Shaping an antibody interface for a Helicobacter methionine-tRNA ligase

How can one binder satisfy a surface where charged lysines and polar serines lie beside greasy methionines and leucines? Covering the nonpolar groups also risks stripping water from their polar neighbors, which then need new partners. The target posing this problem is methionine-tRNA ligase subunit beta from Helicobacter, possibly a single domain of it, and the binder is an antibody Fv. The structures and all effects on binding described here are computed predictions, not measurements.

Target sequence: MGFLPKSFKQEQKRLKIEDFSKLEIRVGTVIKAEKVPKSSKLLCLQVDFGLETRQILSGIAKYYKPEELIGKQVCALVNLEPKKMLGLESEGMILTAGGVNHLKLIAPIGHINNGAHIE

Starting design: VH: EVQLVESGGGLVQPGRSLRLSCTASGFTFSDYSMSWVRQAPGKGLEWVAEIKNKKENYHTEYAESVKGRFTISRDDSKSIVYLQMNSLRTEDTALYYCTRVDTILHLQTNFYTKAMAVWGKGTTVTVSS VL: DIQMTQSPSSVSASVGDRVTITCRASQSVEFGLNWYQQKPGKAPKLLIYAGDQRPSGVPSRFSGSGSGTDFTLTISSLQPEDFASYFCQQSNSDRYTFGGGTKVEME

Predicted starting complex, target first:
């Protein structure tokens, strides 16, 4: 295995199930996506979680064009404190996989209702 | 244990050449970019040069102050990075550090950034008449 | 090249003080801003990366903030081992640049 994370082989601590239960991860649909002004890396997404829509900024501009994201489902951590980024507020964290050259968004295999809880 | 050990420093006259080596251990050397950073006596840090890993085609970059005079190279089979310093000047006098450059994900923003996560102890170069 | 202007150049402080160091980039480095601590006679050590991320083993009294051109390192309650020099460094471009450094000294 040539590309395990540098910390993966050395000391991987076990979690309690209570640690996972602190996370609120939900499925949402991207309903709007735009490049952030004066940024080569950030997209500003409007993500529909069913009962609410959230603005979420994500550094995925090198991997996805805004137009290809419209209508796609994504997974997001939604119980983070909001963070201001380049003058815009972000109300979540989009989940991704892979490395700097192979970054992919995480989505359900099939369509599911917006706001579905990931457990 | 992750280690970087620099060698090859010394006292040289202006206009002469010197080659620094940095031997790496404790990690898969071919996966990482490597940099040299120098610090003149009593002064701040100055980045000198970087060589990318094989996946990035060993691309090199140089600080303007050394471009054309210094050459960075690496031998992945020996886990060594080199700095060939030609046409040395008195202002090149410094402690030269070897660094491992990590590409690190910023979780909340999903973007990758670079940081010099591992440093050697440095090797001293003195350029003087 | 991107110029990094760091201030102050030095600060005299006592144990327990809050210390704030600023770093300004001549153009946006987005989140590609790192902080290093250097104790006398030692190699630099990565303290903060990506503007605000703390590596494992770095005490929580160290925090970073900012994005774009303006960044801050804060030591919330200075400890005896924190008397050192601190350097910001941008890694957003292919040609890294450091700030001039801030020396934190005992008052």
């Amino acid at each position: 295995m040539g590309f395990l994370p540098k910390s993966f082989k050395q000391e991987q601590k076990r979690l309690k199930i209570e640690d996972f239960s602190k996370l609120e991860i939900r499925v949402g649909t991207v309903i709007k996506a735009e490049k952030v002004p004066k940024s080569s890396k950030l997209l500003c997404l409007q993500v529909d979680f069913g009962l609410e829509t959230r603005q979420i900024l994500s550094g995925i501009a090198k991997y996805y064009k805004p137009e290809e994201l419209i209508g796609k489902q994504v997974c997001a951590l939604v119980n983070l404190e909001p963070k201001k980024m380049l003058g815009l507020e972000s109300e979540g964290m989009i989940l991704t996989a892979g490395g700097v050259n192979h970054l992919k968004l995480i989505a359900p295999i099939g369509h599911i209702n917006n706001g579905a809880h990931i457990e | 244990e992750v280690q970087l050990v620099e060698s090859g420093g010394g006292l040289v006259q202006p206009g002469r050449s010197l080659r620094l080596s940095c031997t790496a251990s404790g990690f898969t050397f071919s996966d990482y970019s490597m940099s040299w950073v120098r610090q003149a006596p009593g002064k701040g840090l100055e980045w000198v040069a970087e060589i990318k890993n094989k996946k990035e085609n060993y691309h090199t970059e140089y600080a303007e102050s050394v471009k054309g005079r210094f050459t960075i190279s690496r031998d992945d089979s020996k886990s060594i990075v080199y700095l060939q310093m030609n046409s040395l000047r008195t202002e090149d006098t410094a402690l030269y550090y070897c660094t491992r450059v990590d590409t690190i994900l910023h979780l909340q923003t999903n973007f990758y950034t670079k940081a010099m996560a591992v440093w050697g102890k440095g090797t001293t170069v003195t350029v003087s008449s | 090249d991107i110029q990094m202007t760091q201030s102050p150049s030095s600060v005299s402080a006592s144990v327990g003080d809050r210390v704030t160091i600023t770093c300004r980039a001549s153009q946006s480095v987005e989140f590609g801003l790192n902080w290093y601590q250097q104790k006398p006679g030692k190699a630099p050590k990565l303290l903060i990366y990506a503007g605000d991320q703390r590596p494992s083993g770095v005490p929580s009294r160290f925090s970073g903030s900012g994005s774009g051109t303006d960044f801050t390192l804060t030591i919330s309650s200075l400890q005896p081992e924190d008397f050192a020099s601190y350097f910001c460094q941008q890694s957003n471009s292919d040609r890294y640049t450091f700030g001039g450094g801030t020396k934190v000294e005992m008052e």

Binder residues are marked HC for the heavy chain or LC for the light chain, and unmarked residues are the target's. Numbering is sequential along each chain and follows no antibody scheme. Each step is compared with the reference, the best design so far. At the start, CDR-H3 touches the target at residues including G59, M85 and V100, while the light chain meets the S39 to K41 loop, K83 and M85.

What happens when HC D31I, HC Y112F and LC E30R are made together? The predicted effect is strongly negative. In the reference, HC D31 in CDR-H1 has no lasting contact, HC Y112 in CDR-H3 lies against G99 and V100 and hydrogen-bonds to the V100 backbone, and LC E30 in CDR-L1 hydrogen-bonds to S39 and S40. Removing a hydroxyl or placing a positive charge near K41 could hurt, but the variant cannot be placed reliably on the target, and no single mutation can be blamed.

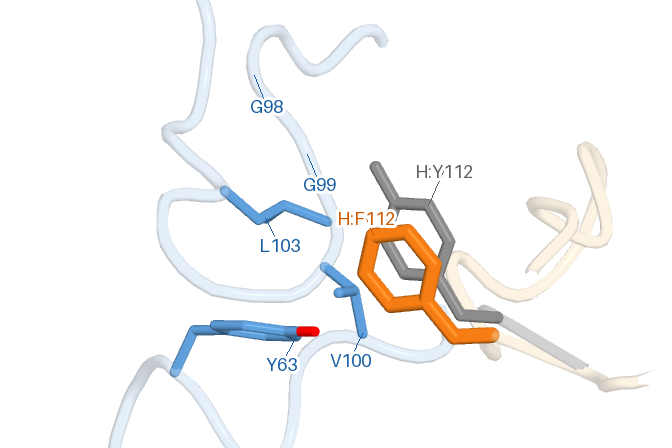
HC Y112F laid onto the reference pose near G99 and V100, with the old side chain gray, the new one orange and target residues blue. Throughout, dashed lines are the polar contacts of just the one model drawn; the discussion ignores those that don't recur across predictions.

How does LC F31I, in CDR-L1, fare? It brings a large predicted gain and joins the reference. Both side chains rest against M85, and the neighboring LC E30 stops leaning on K41. The smaller, branched isoleucine may fit the methionine more comfortably, though the contacts alone do not explain so large a change.

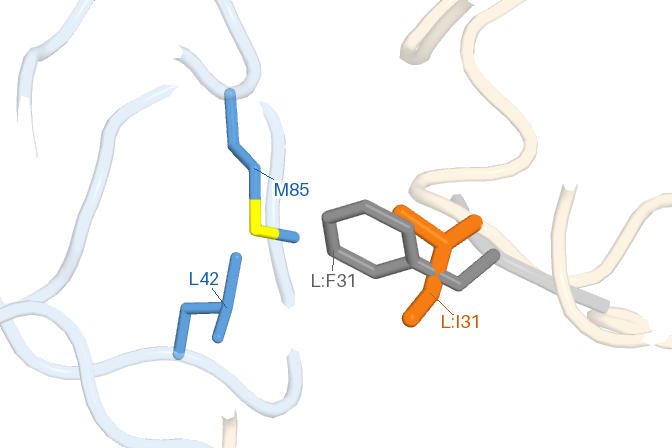
LC F31I beside L42 and M85.

What does LC N92S do in CDR-L3? It scores below the reference. The asparagine by now only grazes K41, and serine makes no lasting contact. LC E30 also loses a hydrogen bond to S40, so the asparagine may help organize this polar patch.

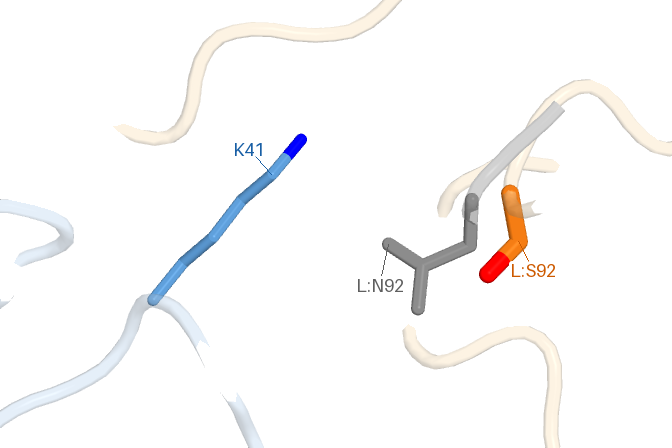
LC N92S beside K41.

What about a larger residue there, LC N92F? This is computed to be unfavorable. Phenylalanine merely brushes S40 and K41, apparently giving up a polar amide without finding useful packing. LC N92 stays.

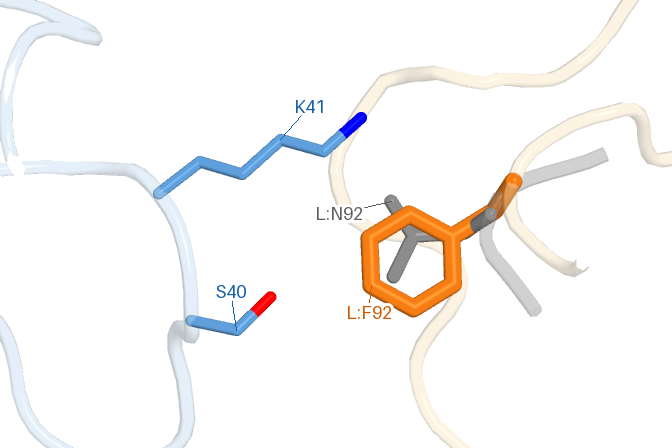
LC N92F near S40 and K41.

What follows from HC T109Y in CDR-H3? The predicted effect is strongly positive, and the mutation is carried forward. Tyrosine keeps threonine's main-chain hydrogen bond with G59 and its contact with M85, while reaching L57 and hydrogen-bonding to the K84 backbone. Nearby, HC L107 now meets M93 and HC F111 meets M85. The benefit may come from the ring's reach or from the loop settling differently once threonine is gone.

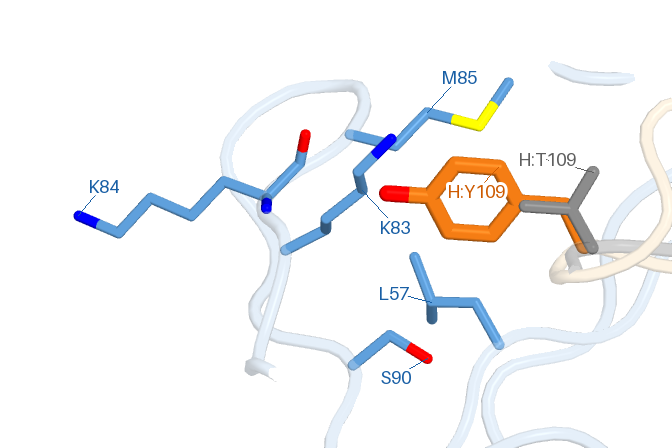
HC T109Y among L57, K83, K84, M85 and S90.

How does the design respond to LC G32D in CDR-L1? The result is a large predicted loss. Glycine has no regular partner, whereas aspartate forms a salt bridge with K41, so the contacts do not explain the outcome. In these surroundings, crowding or the cost of dehydrating the charge may outweigh the pairing.

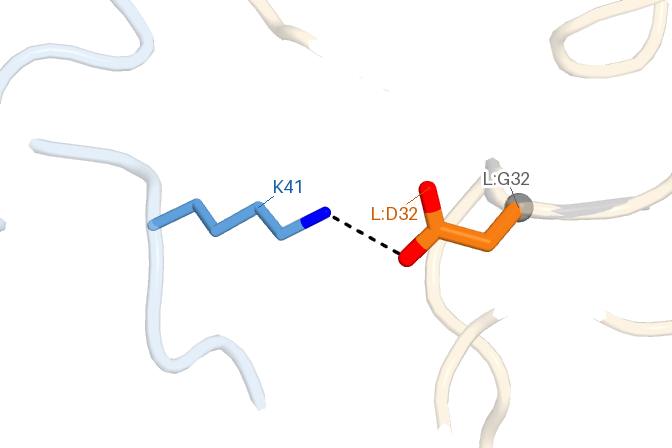
LC G32D beside K41.

What does LC E30Y do in the same loop? It scores far below the reference. Tyrosine lies against S39, L42, M85 and L86 but gives up glutamate's hydrogen bonds to S39 and S40. Heavy-chain contacts with M93, M85 and K41 also disappear. The serine loop seems to prefer a carboxylate that accepts hydrogen bonds to a broad ring.

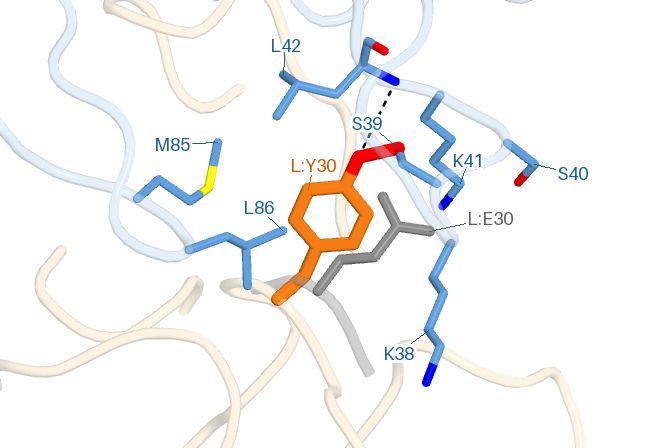
LC E30Y near S39, S40, L42, M85 and L86.

Does HC F111I, in CDR-H3, change matters? It is computed to be strongly unfavorable. Isoleucine still touches L42 and M85 but no longer K41, and HC Y109 loses its bond to the K84 backbone. A flat ring probably covers the lysine's hydrocarbon stem better than a short, branched chain does.

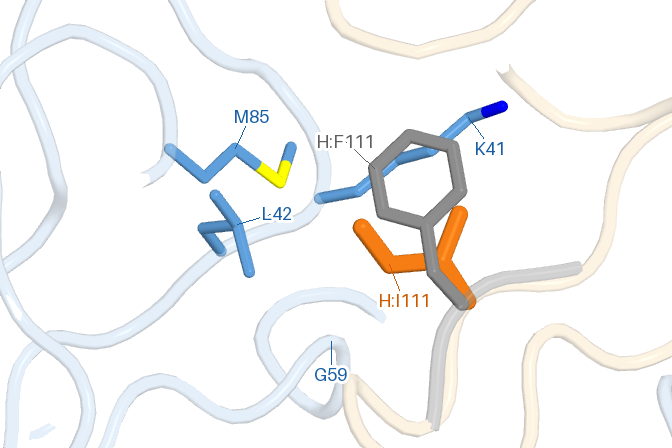
HC F111I among K41, L42, G59 and M85.

What comes of combining HC Y112A, LC E30D and LC N92G? Together they give a large predicted loss. Alanine abandons G99 and V100, the shorter aspartate holds S39 but not S40, and glycine, like asparagine, only skims K41. The binder shifts, picking up K38 and P5 while losing the salt bridge from LC D52 to K83. Shortening these side chains plausibly removes anchors, but their separate shares are unknown.

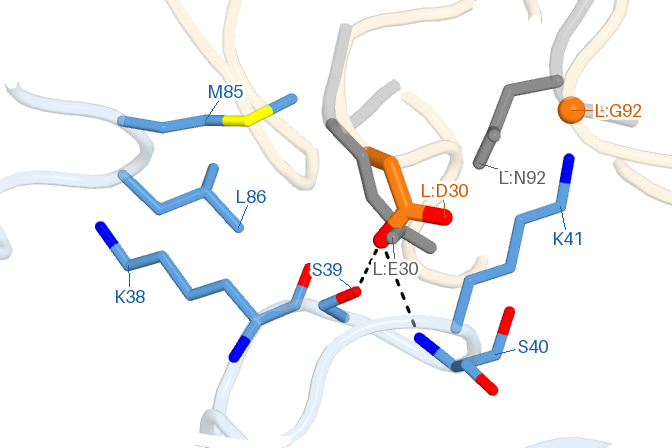
LC E30D and LC N92G near K38, S39, S40 and K41.

How does HC Y112H alone compare? Its predicted effect is negative. Histidine preserves the packing against G99 and V100 and the hydrogen bonds with K41 and V100, so the contacts offer no clear cause. The smaller, more polar ring may fill the space less well.

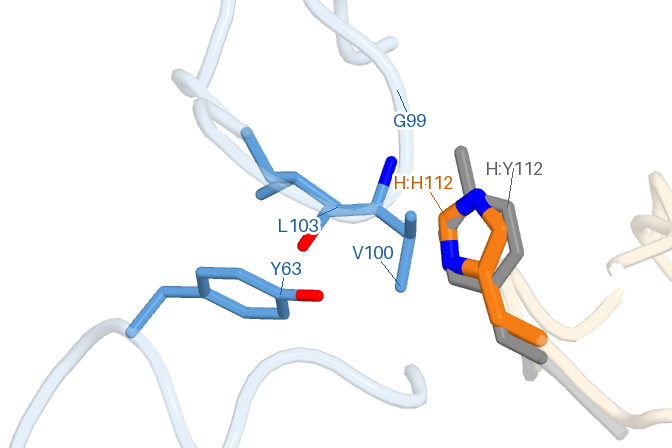
HC Y112H near Y63, G99, V100 and L103.

What is the effect of LC D52N in CDR-L2? The variant scores far below the reference. Asparagine has about the same size as aspartate but no charge, and the salt bridge with K83 vanishes. The binder moves, gaining contact with K38 while HC T103 leaves V100 and HC Y112 loses its hydrogen bonds. This suggests that the charge pair helps set the whole orientation.

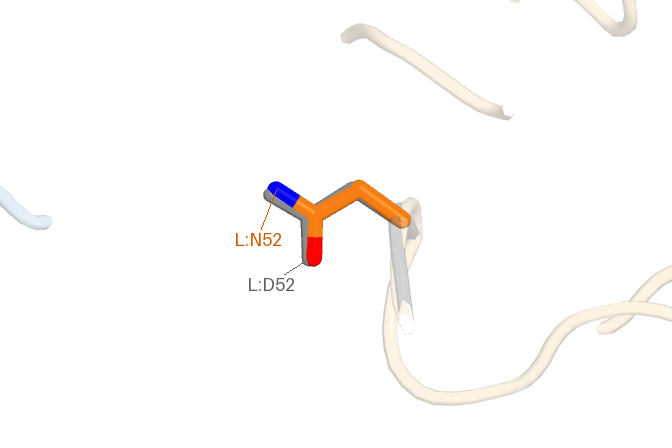
LC D52N, with the reference binder laid onto the variant's pose and no target residue near enough to draw.

And HC T103L, in CDR-H3? The predicted loss is large. Threonine and leucine both rest on V100, leaving the result unexplained by contacts. Threonine's compact shape or its hydroxyl may matter to the loop.

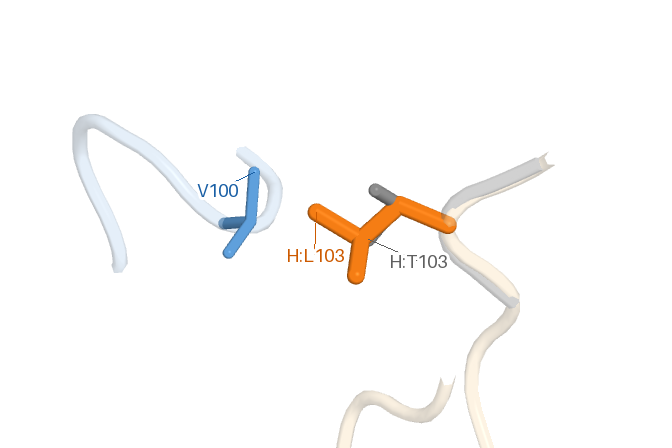
HC T103L beside V100.

What happens when HC I104L and HC F111Y, both in CDR-H3, accompany LC G32D? The combination is computed to be favorable and becomes the reference. HC position 104 stays out of steady contact, HC Y111 keeps K41 and L42 but leaves M85, and LC D32 pairs with K41. HC Y109 trades its K84 bond for packing against K83, and the framework residue LC S67 reaches L86. Since LC G32D alone is a large predicted loss, its effect appears to depend on its companions, and none can be credited individually.

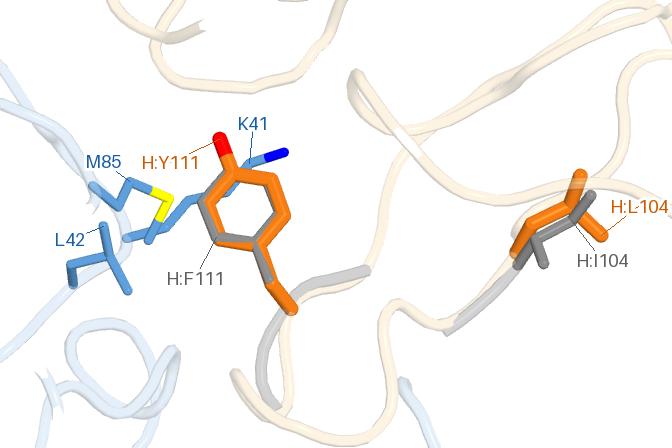
HC F111Y and HC I104L, shown with K41, L42 and M85.

Where does LC S28N, in CDR-L1, leave the design? It scores about level with the reference and is not kept. Serine only grazes K38 and L86, while asparagine hydrogen-bonds to the K38 backbone, and packing around M85 and L86 is reshuffled. A bond at the edge of the site may do little more than replace one to water.

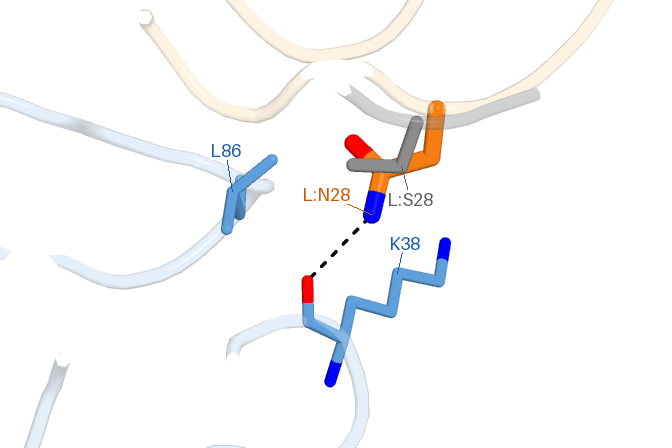
LC S28N near K38 and L86.

How does HC N110W play out in CDR-H3? The predicted effect is strongly negative. Asparagine hydrogen-bonds to S58 and the I94 backbone. Tryptophan loses these bonds, instead bonding with G59 and T96 and spreading over Y63, G99 and L103, while LC E30 loses its bond to the S40 backbone. The added bulk apparently cannot replace a small, well-matched amide.

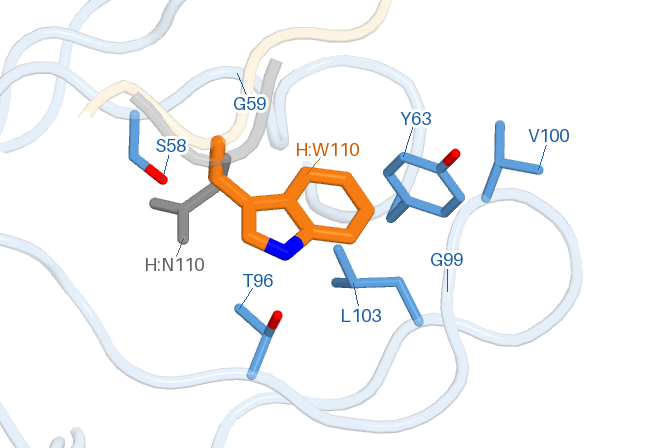
HC N110W among S58, G59, Y63, T96, G99 and L103.

What does HC Y109G do? The predicted effect is roughly neutral, and the reference keeps tyrosine. Glycine gives up L57, K83 and M85 but retains the main-chain bond with G59, while HC H106 meets K83 and HC Q108 bonds to the E81 backbone. These neighbors may compensate. The ring is thus dispensable in this setting, and the earlier gain may owe something to removing threonine.

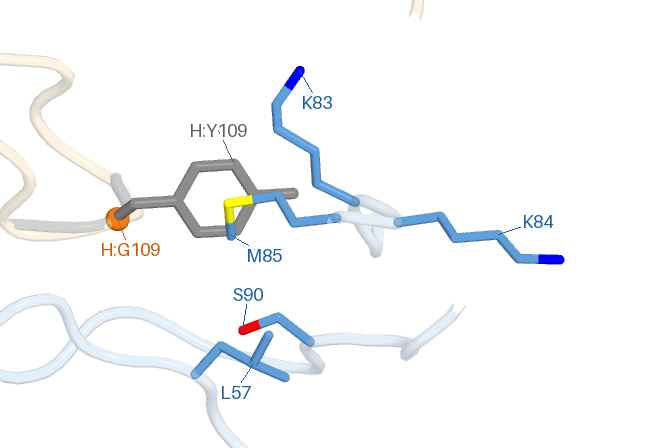
HC Y109G among L57, K83, K84, M85 and S90.

The best design overall carries HC I104L, HC T109Y, HC F111Y, LC F31I and LC G32D. It scores far above the start, and its interface is predicted with confidence.

Final design: VH: EVQLVESGGGLVQPGRSLRLSCTASGFTFSDYSMSWVRQAPGKGLEWVAEIKNKKENYHTEYAESVKGRFTISRDDSKSIVYLQMNSLRTEDTALYYCTRVDTLLHLQYNYYTKAMAVWGKGTTVTVSS VL: DIQMTQSPSSVSASVGDRVTITCRASQSVEIDLNWYQQKPGKAPKLLIYAGDQRPSGVPSRFSGSGSGTDFTLTISSLQPEDFASYFCQQSNSDRYTFGGGTKVEME

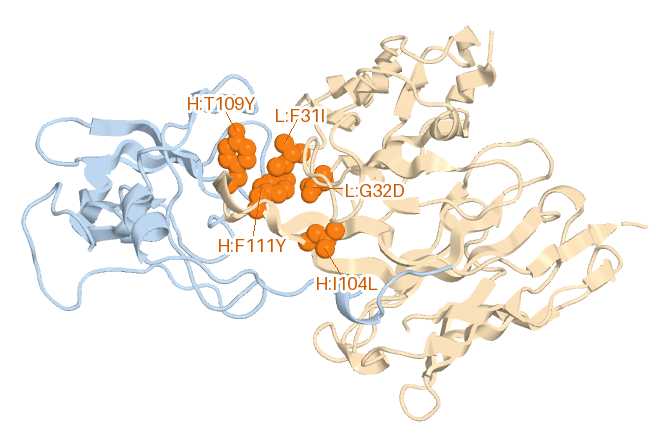
The final complex, with the target pale blue, the binder pale orange and side chains that differ from the start as orange spheres.

Against this target, the predictions favor a CDR-H3 that combines precise hydrogen bonds with aromatic packing. That means a compact threonine at HC 103 against V100, a small amide at HC 110 for S58 and I94, an aromatic ring at HC 111 over K41 and L42, and tyrosine at HC 112 against G99 and V100. HC 109 bonds to G59 through its main chain, with tyrosine preferred to threonine and glycine about equal to tyrosine in the final setting.

On the light chain, they favor glutamate at LC 30 for the serine loop, isoleucine over phenylalanine at LC 31 against M85, a negative charge at LC 52 for K83, and asparagine at LC 92. Aspartate at LC 32 is favored only in the company of HC I104L and HC F111Y. They argue against shrinking the rings at HC 111 and HC 112, neutralizing the partner of K83, or trading well-placed polar groups for bulky side chains simply to touch more of the target.